The target is a protein N-acetyltransferase of the RimJ/RimL family, from Clostridia. Its binding site spans several strands and the neighboring helices and loops, mixing acidic side chains with hydrophobic patches.

Target sequence: MRTQGQLKIETERLLLMPMTYKFVSRMLEDDIRAYDEFAIKPNTEWPNVDIKEIMPILKEKLSNTAAPDGFLAWVFIDKANGCIIGDGGFKDKPNSSGQIDLGYGTIYSKRRQGYTFEAVQALVKWAFSQKNVKEITADCLINNDASYNLLIKLGMIEIKRDNEFIYFSLKTSE

The starting design is a 75-residue minibinder: MTDEEFEEDLKGMSPAELRRARARLRRELAALEAEADDADDDDDDNRRRRATVRRRLLFVAKSLVEEQGYSAARQ

Predicted structure:
């Protein structure tokens, strides 16, 4: 459910909020005021190189909208201390078949504490509550046991694999 | 090599080849940044090379996301 003026999701321990054009633009400029938008504190583990490298892609996609619609990246914020513990979300809006593609990452110090599952489960639930979303896809490297186990735990079904990746699908029950 | 030529070269690459190119470009950027940190003045040639490597990393990131979704680009 969206609050007035900004989309967010609350879980037991986390607040999930979509990245905005302003936030991503400031992050690309190394402007620490970016964190003020979410009333959060910087930390040394976030962003890592992977999320930094896709931020220009996010900026481009966000430049065409007045506000994020939830079908791009979100930050995962620890409610107890106001720190980012990860990010995740979707590649883009649903395609003509109703498919969206899921990705995520958690800072090293917060792994193996159930935060990733908590955040991603909430995102998946939110996504299926949206119109035009019929299927969530994801993939992981063939040797990434942590992601494999998380995707299976979410109820996703392995649909194929190649020499490098395992591909997953989760369809709406409706 | 031009940006257009680099982008064209990426079209024939597998995700594995793209990830190897990303690794090479990341190492090159780190070396250039270390050189800039060691110098009193960051020279124009180093700045231009760092900018080129960053653009090429972006092209690789776009290709990985297009081929494999965000999780492939982040792995």

Nothing here is measured: all structures and binding outcomes are computational predictions.

## Mutant 1: A61P and V65A

In binder helix 3, A61 rests against target E53, while V65 contacts target K91 and forms a backbone hydrogen bond to it. The predicted binding outlook for A61P with V65A is strongly negative. No reliable bound arrangement emerges. Proline may disrupt the helix, though trimming the valine could also contribute.

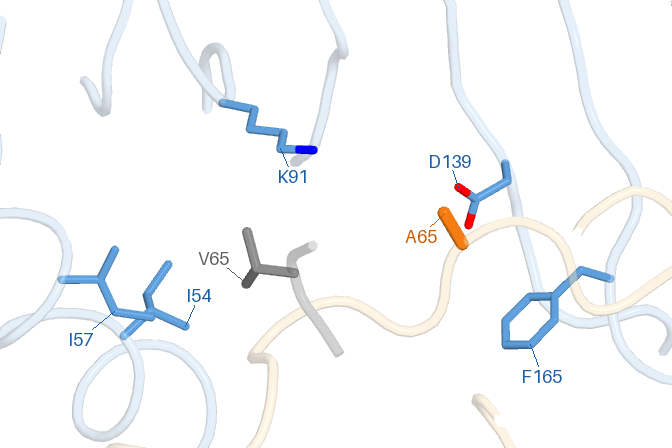
V65A overlaid on the earlier pose near target I57 and K91, with the old side chain gray, the new one orange and target residues blue. Here and below, any dashes link polar atoms that lie close in one sampled model; a bond that most other predictions lack is treated as absent in the text.

## Mutant 2: R19L and S71D

Binder R19 grazes target L141 and F165, and S71 hydrogen-bonds to the backbone of target D139. For predicted binding, R19L with S71D is neutral, and neither is kept. The leucine meets target F165, but the aspartate sits beside like-charged D139, and binder A16 loses its hydrogen bond to target E164. These effects may cancel.

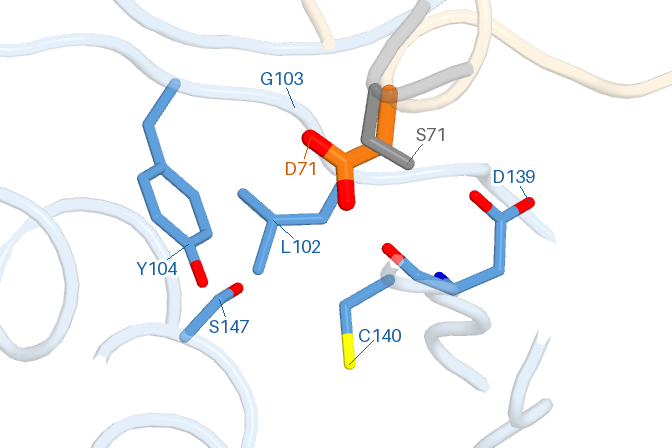
S71D near target G103, Y104 and D139.

## Mutant 3: L57E

Binder L57 only brushes target E53. With L57E in place, the binder is predicted to fall far short of the best design so far. Its placement becomes uncertain. Repulsion from E53 is possible, but so slight a contact explains little.

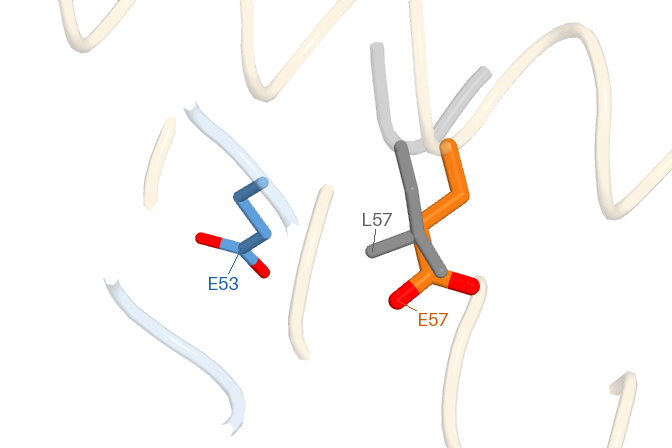
L57E beside target E53.

## Mutant 4: L57F and Y70W

Binder L57 is peripheral, whereas Y70 nestles against target I54, F90, K91 and G103. L57F with Y70W yields a binder expected to grip far less firmly than the best design so far. It finds no convincing pose. Tryptophan may be too bulky here, but either replacement could be responsible.

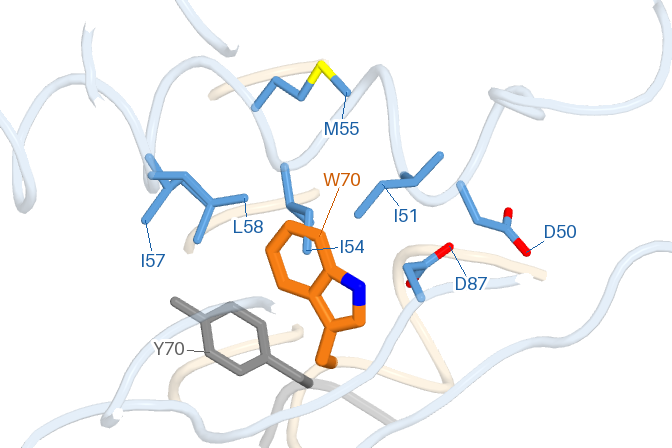
Y70W overlaid on the earlier pose near target I51, I54 and D87.

## Mutant 5: R19K and E66N

Binder R19 lightly touches target L141 and F165, as E66 does target K91. Carrying R19K and E66N, the binder is predicted to be weaker than the best design so far. Both positions remain marginal, and binder R74 gains contact with target Y104, so the contacts leave the loss unexplained.

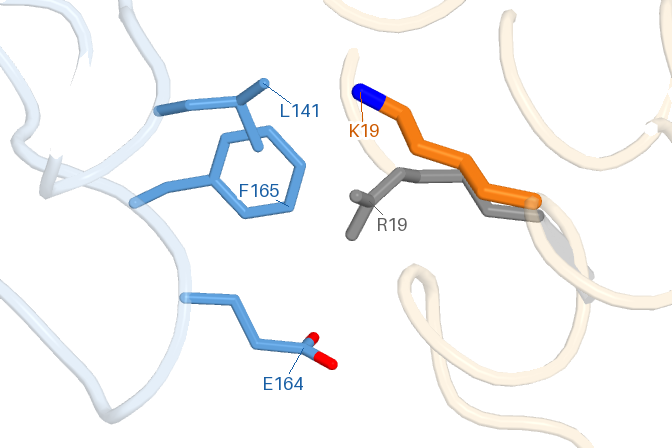
R19K near target L141, E164 and F165.

## Mutant 6: R26Y

R26, in binder helix 2, lies against target V49 and forms salt bridges with D50 and E53. The computed outlook for R26Y is very poor. The mutant cannot be placed with confidence, probably because tyrosine lacks the positive charge that pairs with this acidic patch.

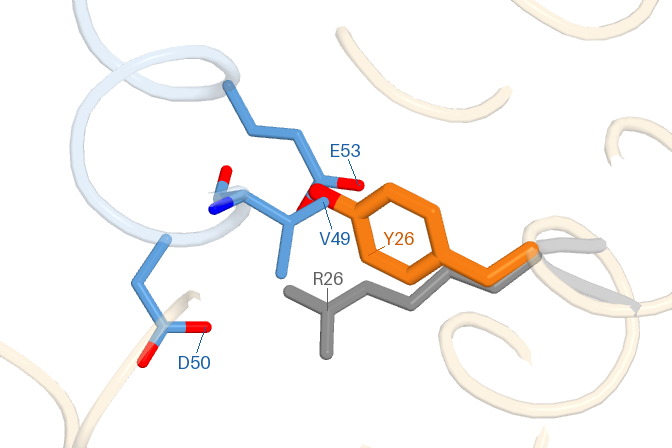
R26Y overlaid on the earlier pose beside target V49, D50 and E53.

## Mutant 7: Y70F

Besides packing its ring against the target, binder Y70 makes a backbone hydrogen bond to target D101. For modelled binding, Y70F makes little difference, so tyrosine stays. Phenylalanine preserves that bond and the packing against target I54, F90 and G103, suggesting that the ring matters more than its hydroxyl.

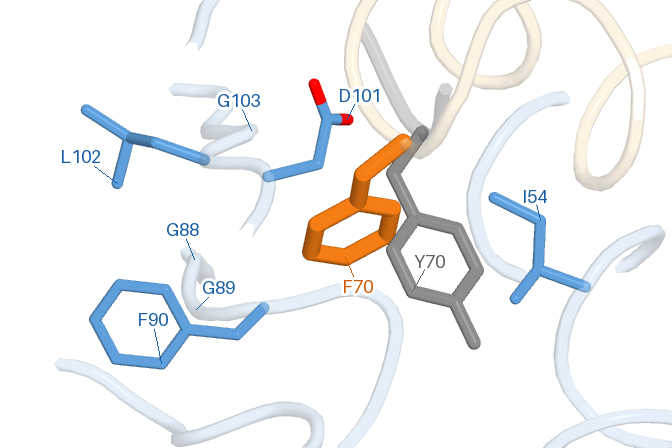
Y70F among target I54, F90, D101 and G103.

## Mutant 8: S71Q

S71, in binder helix 4, touches target D139 and bonds to its backbone. With S71Q in place, the binder is predicted to outbind the best design so far, and the replacement is carried forward.

Glutamine lies against target G103 and Y104 and hydrogen-bonds to the Y104 backbone. Its longer, uncharged side chain probably reaches a partner that serine cannot. Nearby, binder Q68 gains a hydrogen bond to target D139, binder R74 meets target Y104, and binder Q75 trades its bond to target D139 for one to N144.

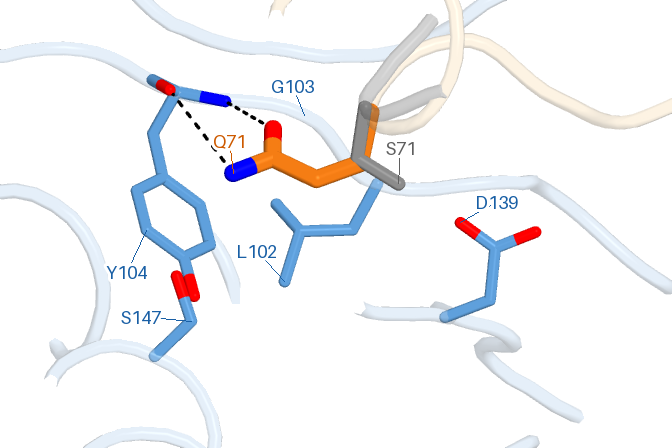
S71Q beside target G103, Y104 and D139.

## Mutant 9: K62R and E66D

Binder K62 contacts target I57 and forms a salt bridge with E60, while binder E66 skims target K91. The predicted verdict on K62R with E66D is neutral, and neither is adopted. Both preserve charge and contacts. A new salt bridge from binder R19 to target E164 brings no evident benefit.

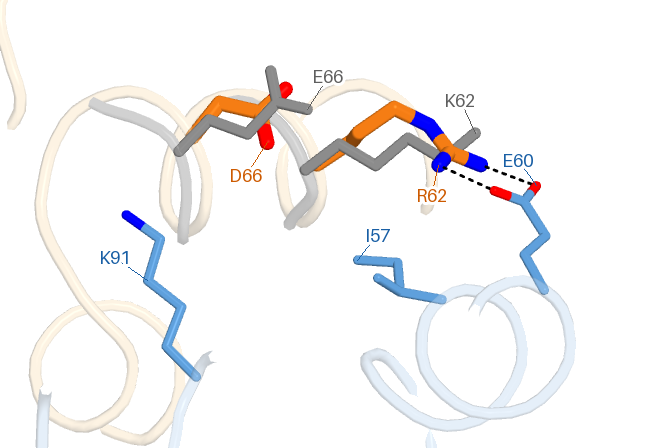
K62R and E66D near target I57, E60 and K91.

## Mutant 10: R74Q

Binder R74 forms a salt bridge with target D87, and both touches target Y104 and bonds to its backbone. R74Q yields a looser predicted grip than the best design so far. Glutamine instead rests on target D50 and I54, and binder Q68 loses its bond to target D139. Giving up the arginine's polar partners is the likely cost.

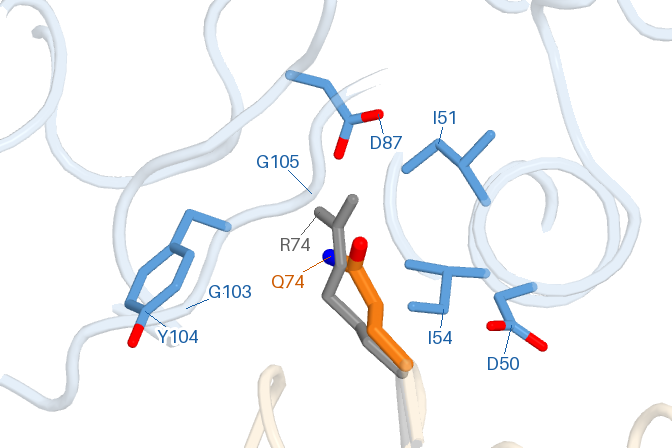
R74Q among target D50, I54, D87 and Y104.

## Mutant 11: L58D and R74F

Binder L58 covers target P56 and I57, while R74 pairs with target D87. Carrying L58D and R74F, the binder is expected to be far weaker than the best design so far. No dependable complex results. Putting charge on a hydrophobic patch and removing a salt bridge could both hurt.

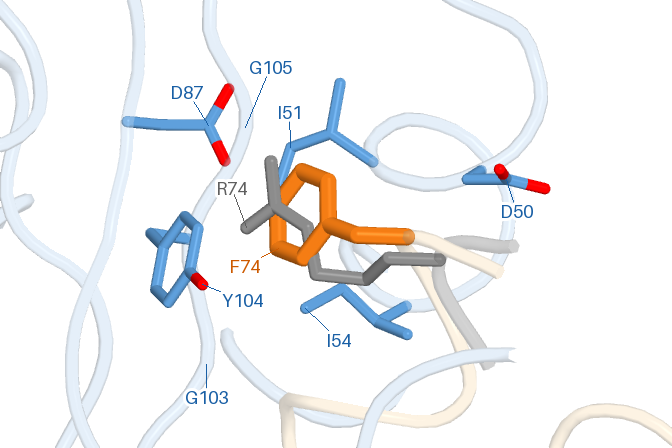
R74F near target I54, D87 and Y104.

## Mutant 12: Q71Y

Binder Q71 contacts target G103 and bonds to the Y104 backbone. The modelled outlook for Q71Y is negative. The ring finds target I51, I54, F90 and their neighbors, but the pose shifts, the backbone bond disappears, and binder Y70 leaves target G89 and F90. The new packing seems to displace more useful interactions.

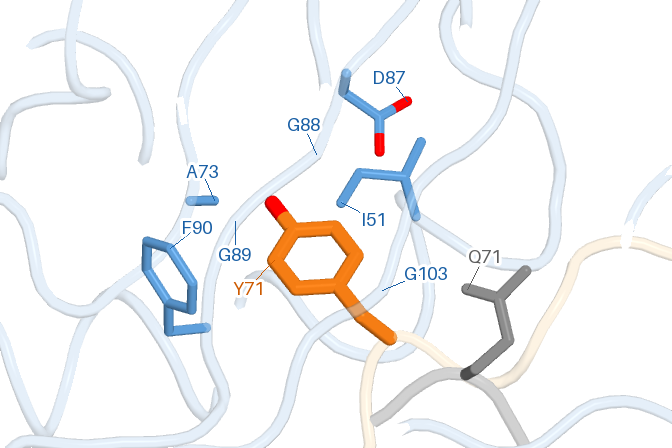
Q71Y among target I51, G89, F90 and G103.

## Mutant 13: Y70E

Binder Y70 sits against target I54, G89, F90, K91, L102 and G103. For predicted binding, Y70E is severely detrimental. No trustworthy pose remains. Since phenylalanine is tolerated, the likely problem is exchanging a ring for a charge in largely nonpolar surroundings.

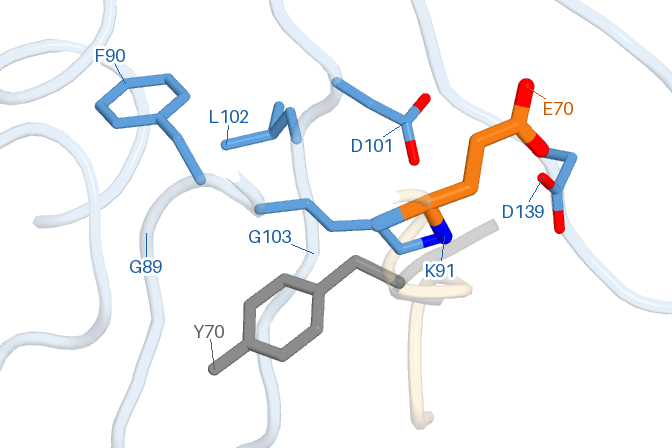
Y70E near target F90, K91 and D101.

## Mutant 14: A16S and Q68F

Binder A16 makes a backbone hydrogen bond to target E164. Binder Q68 bonds to target D139 and Y167 and leans on F165. With A16S and Q68F, the binder is predicted to outbind the best design so far, and both are carried forward.

Serine keeps the backbone bond, phenylalanine only grazes target D139 and Y167, and binder R74 loses its bond to target Y104. These contacts do not explain the gain, and neither replacement can be credited alone.

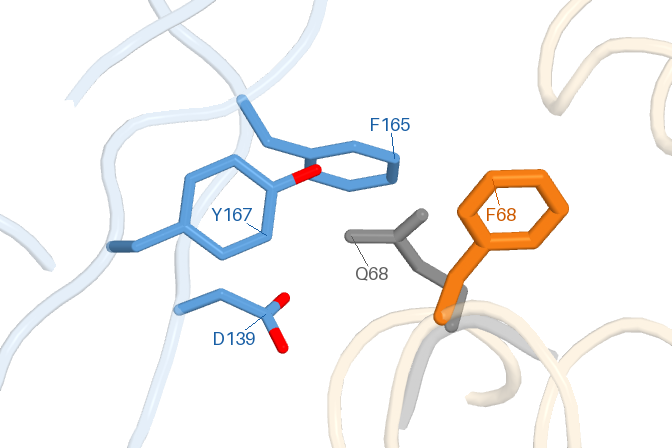
Q68F beside target D139, F165 and Y167.

## Mutant 15: Y70F and R74Y

Binder Y70 packs around target F90, while R74 touches target I54 and Y104 and pairs with D87. The computed verdict on Y70F with R74Y is neutral, so neither is kept. Phenylalanine again preserves the packing. The new tyrosine hydrogen-bonds to target D87 and lies along G103 to G105, perhaps compensating for the lost salt bridge.

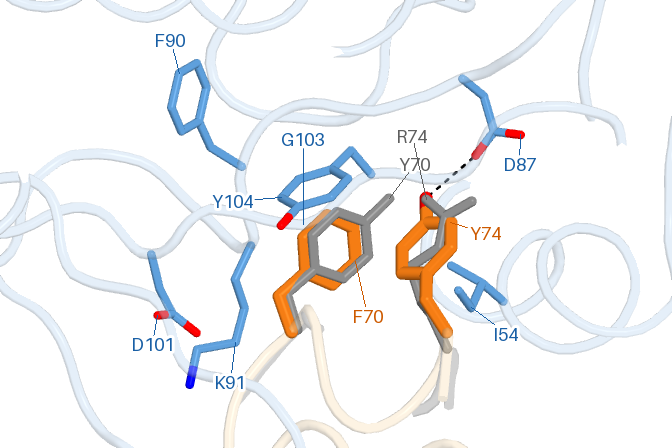
Y70F and R74Y among target I54, D87, F90 and Y104.

## What the predictions favor

The best design overall carries A16S, Q68F and S71Q, and is predicted to bind far better than the start.

Final sequence: MTDEEFEEDLKGMSPSELRRARARLRRELAALEAEADDADDDDDDNRRRRATVRRRLLFVAKSLVEEFGYQAARQ

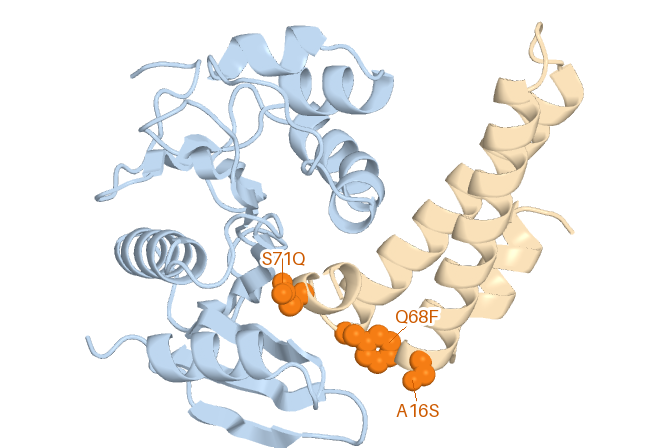
The final complex, with the target pale blue, the binder pale orange and the side chains from A16S, Q68F and S71Q as orange spheres.

In binder helix 4, the predictions favor tyrosine or phenylalanine at 70, glutamine at 71 to reach the target Y104 backbone, and a side chain at 74 that engages target D87: arginine, or tyrosine as tried alongside Y70F. Elsewhere, they support arginine at 26 facing target D50 and E53, and serine at 16 together with phenylalanine at 68. The modelled interface also retains a positive charge at 62 near target E60 and leucine at 58 against target P56 and I57.

They disfavor glutamate at binder positions 57 and 70, tyrosine at 26 and 71, and glutamine at 74. Proline at 61, tryptophan at 70, aspartate at 58 and phenylalanine at 74 are also suspect, although each appears only alongside another replacement.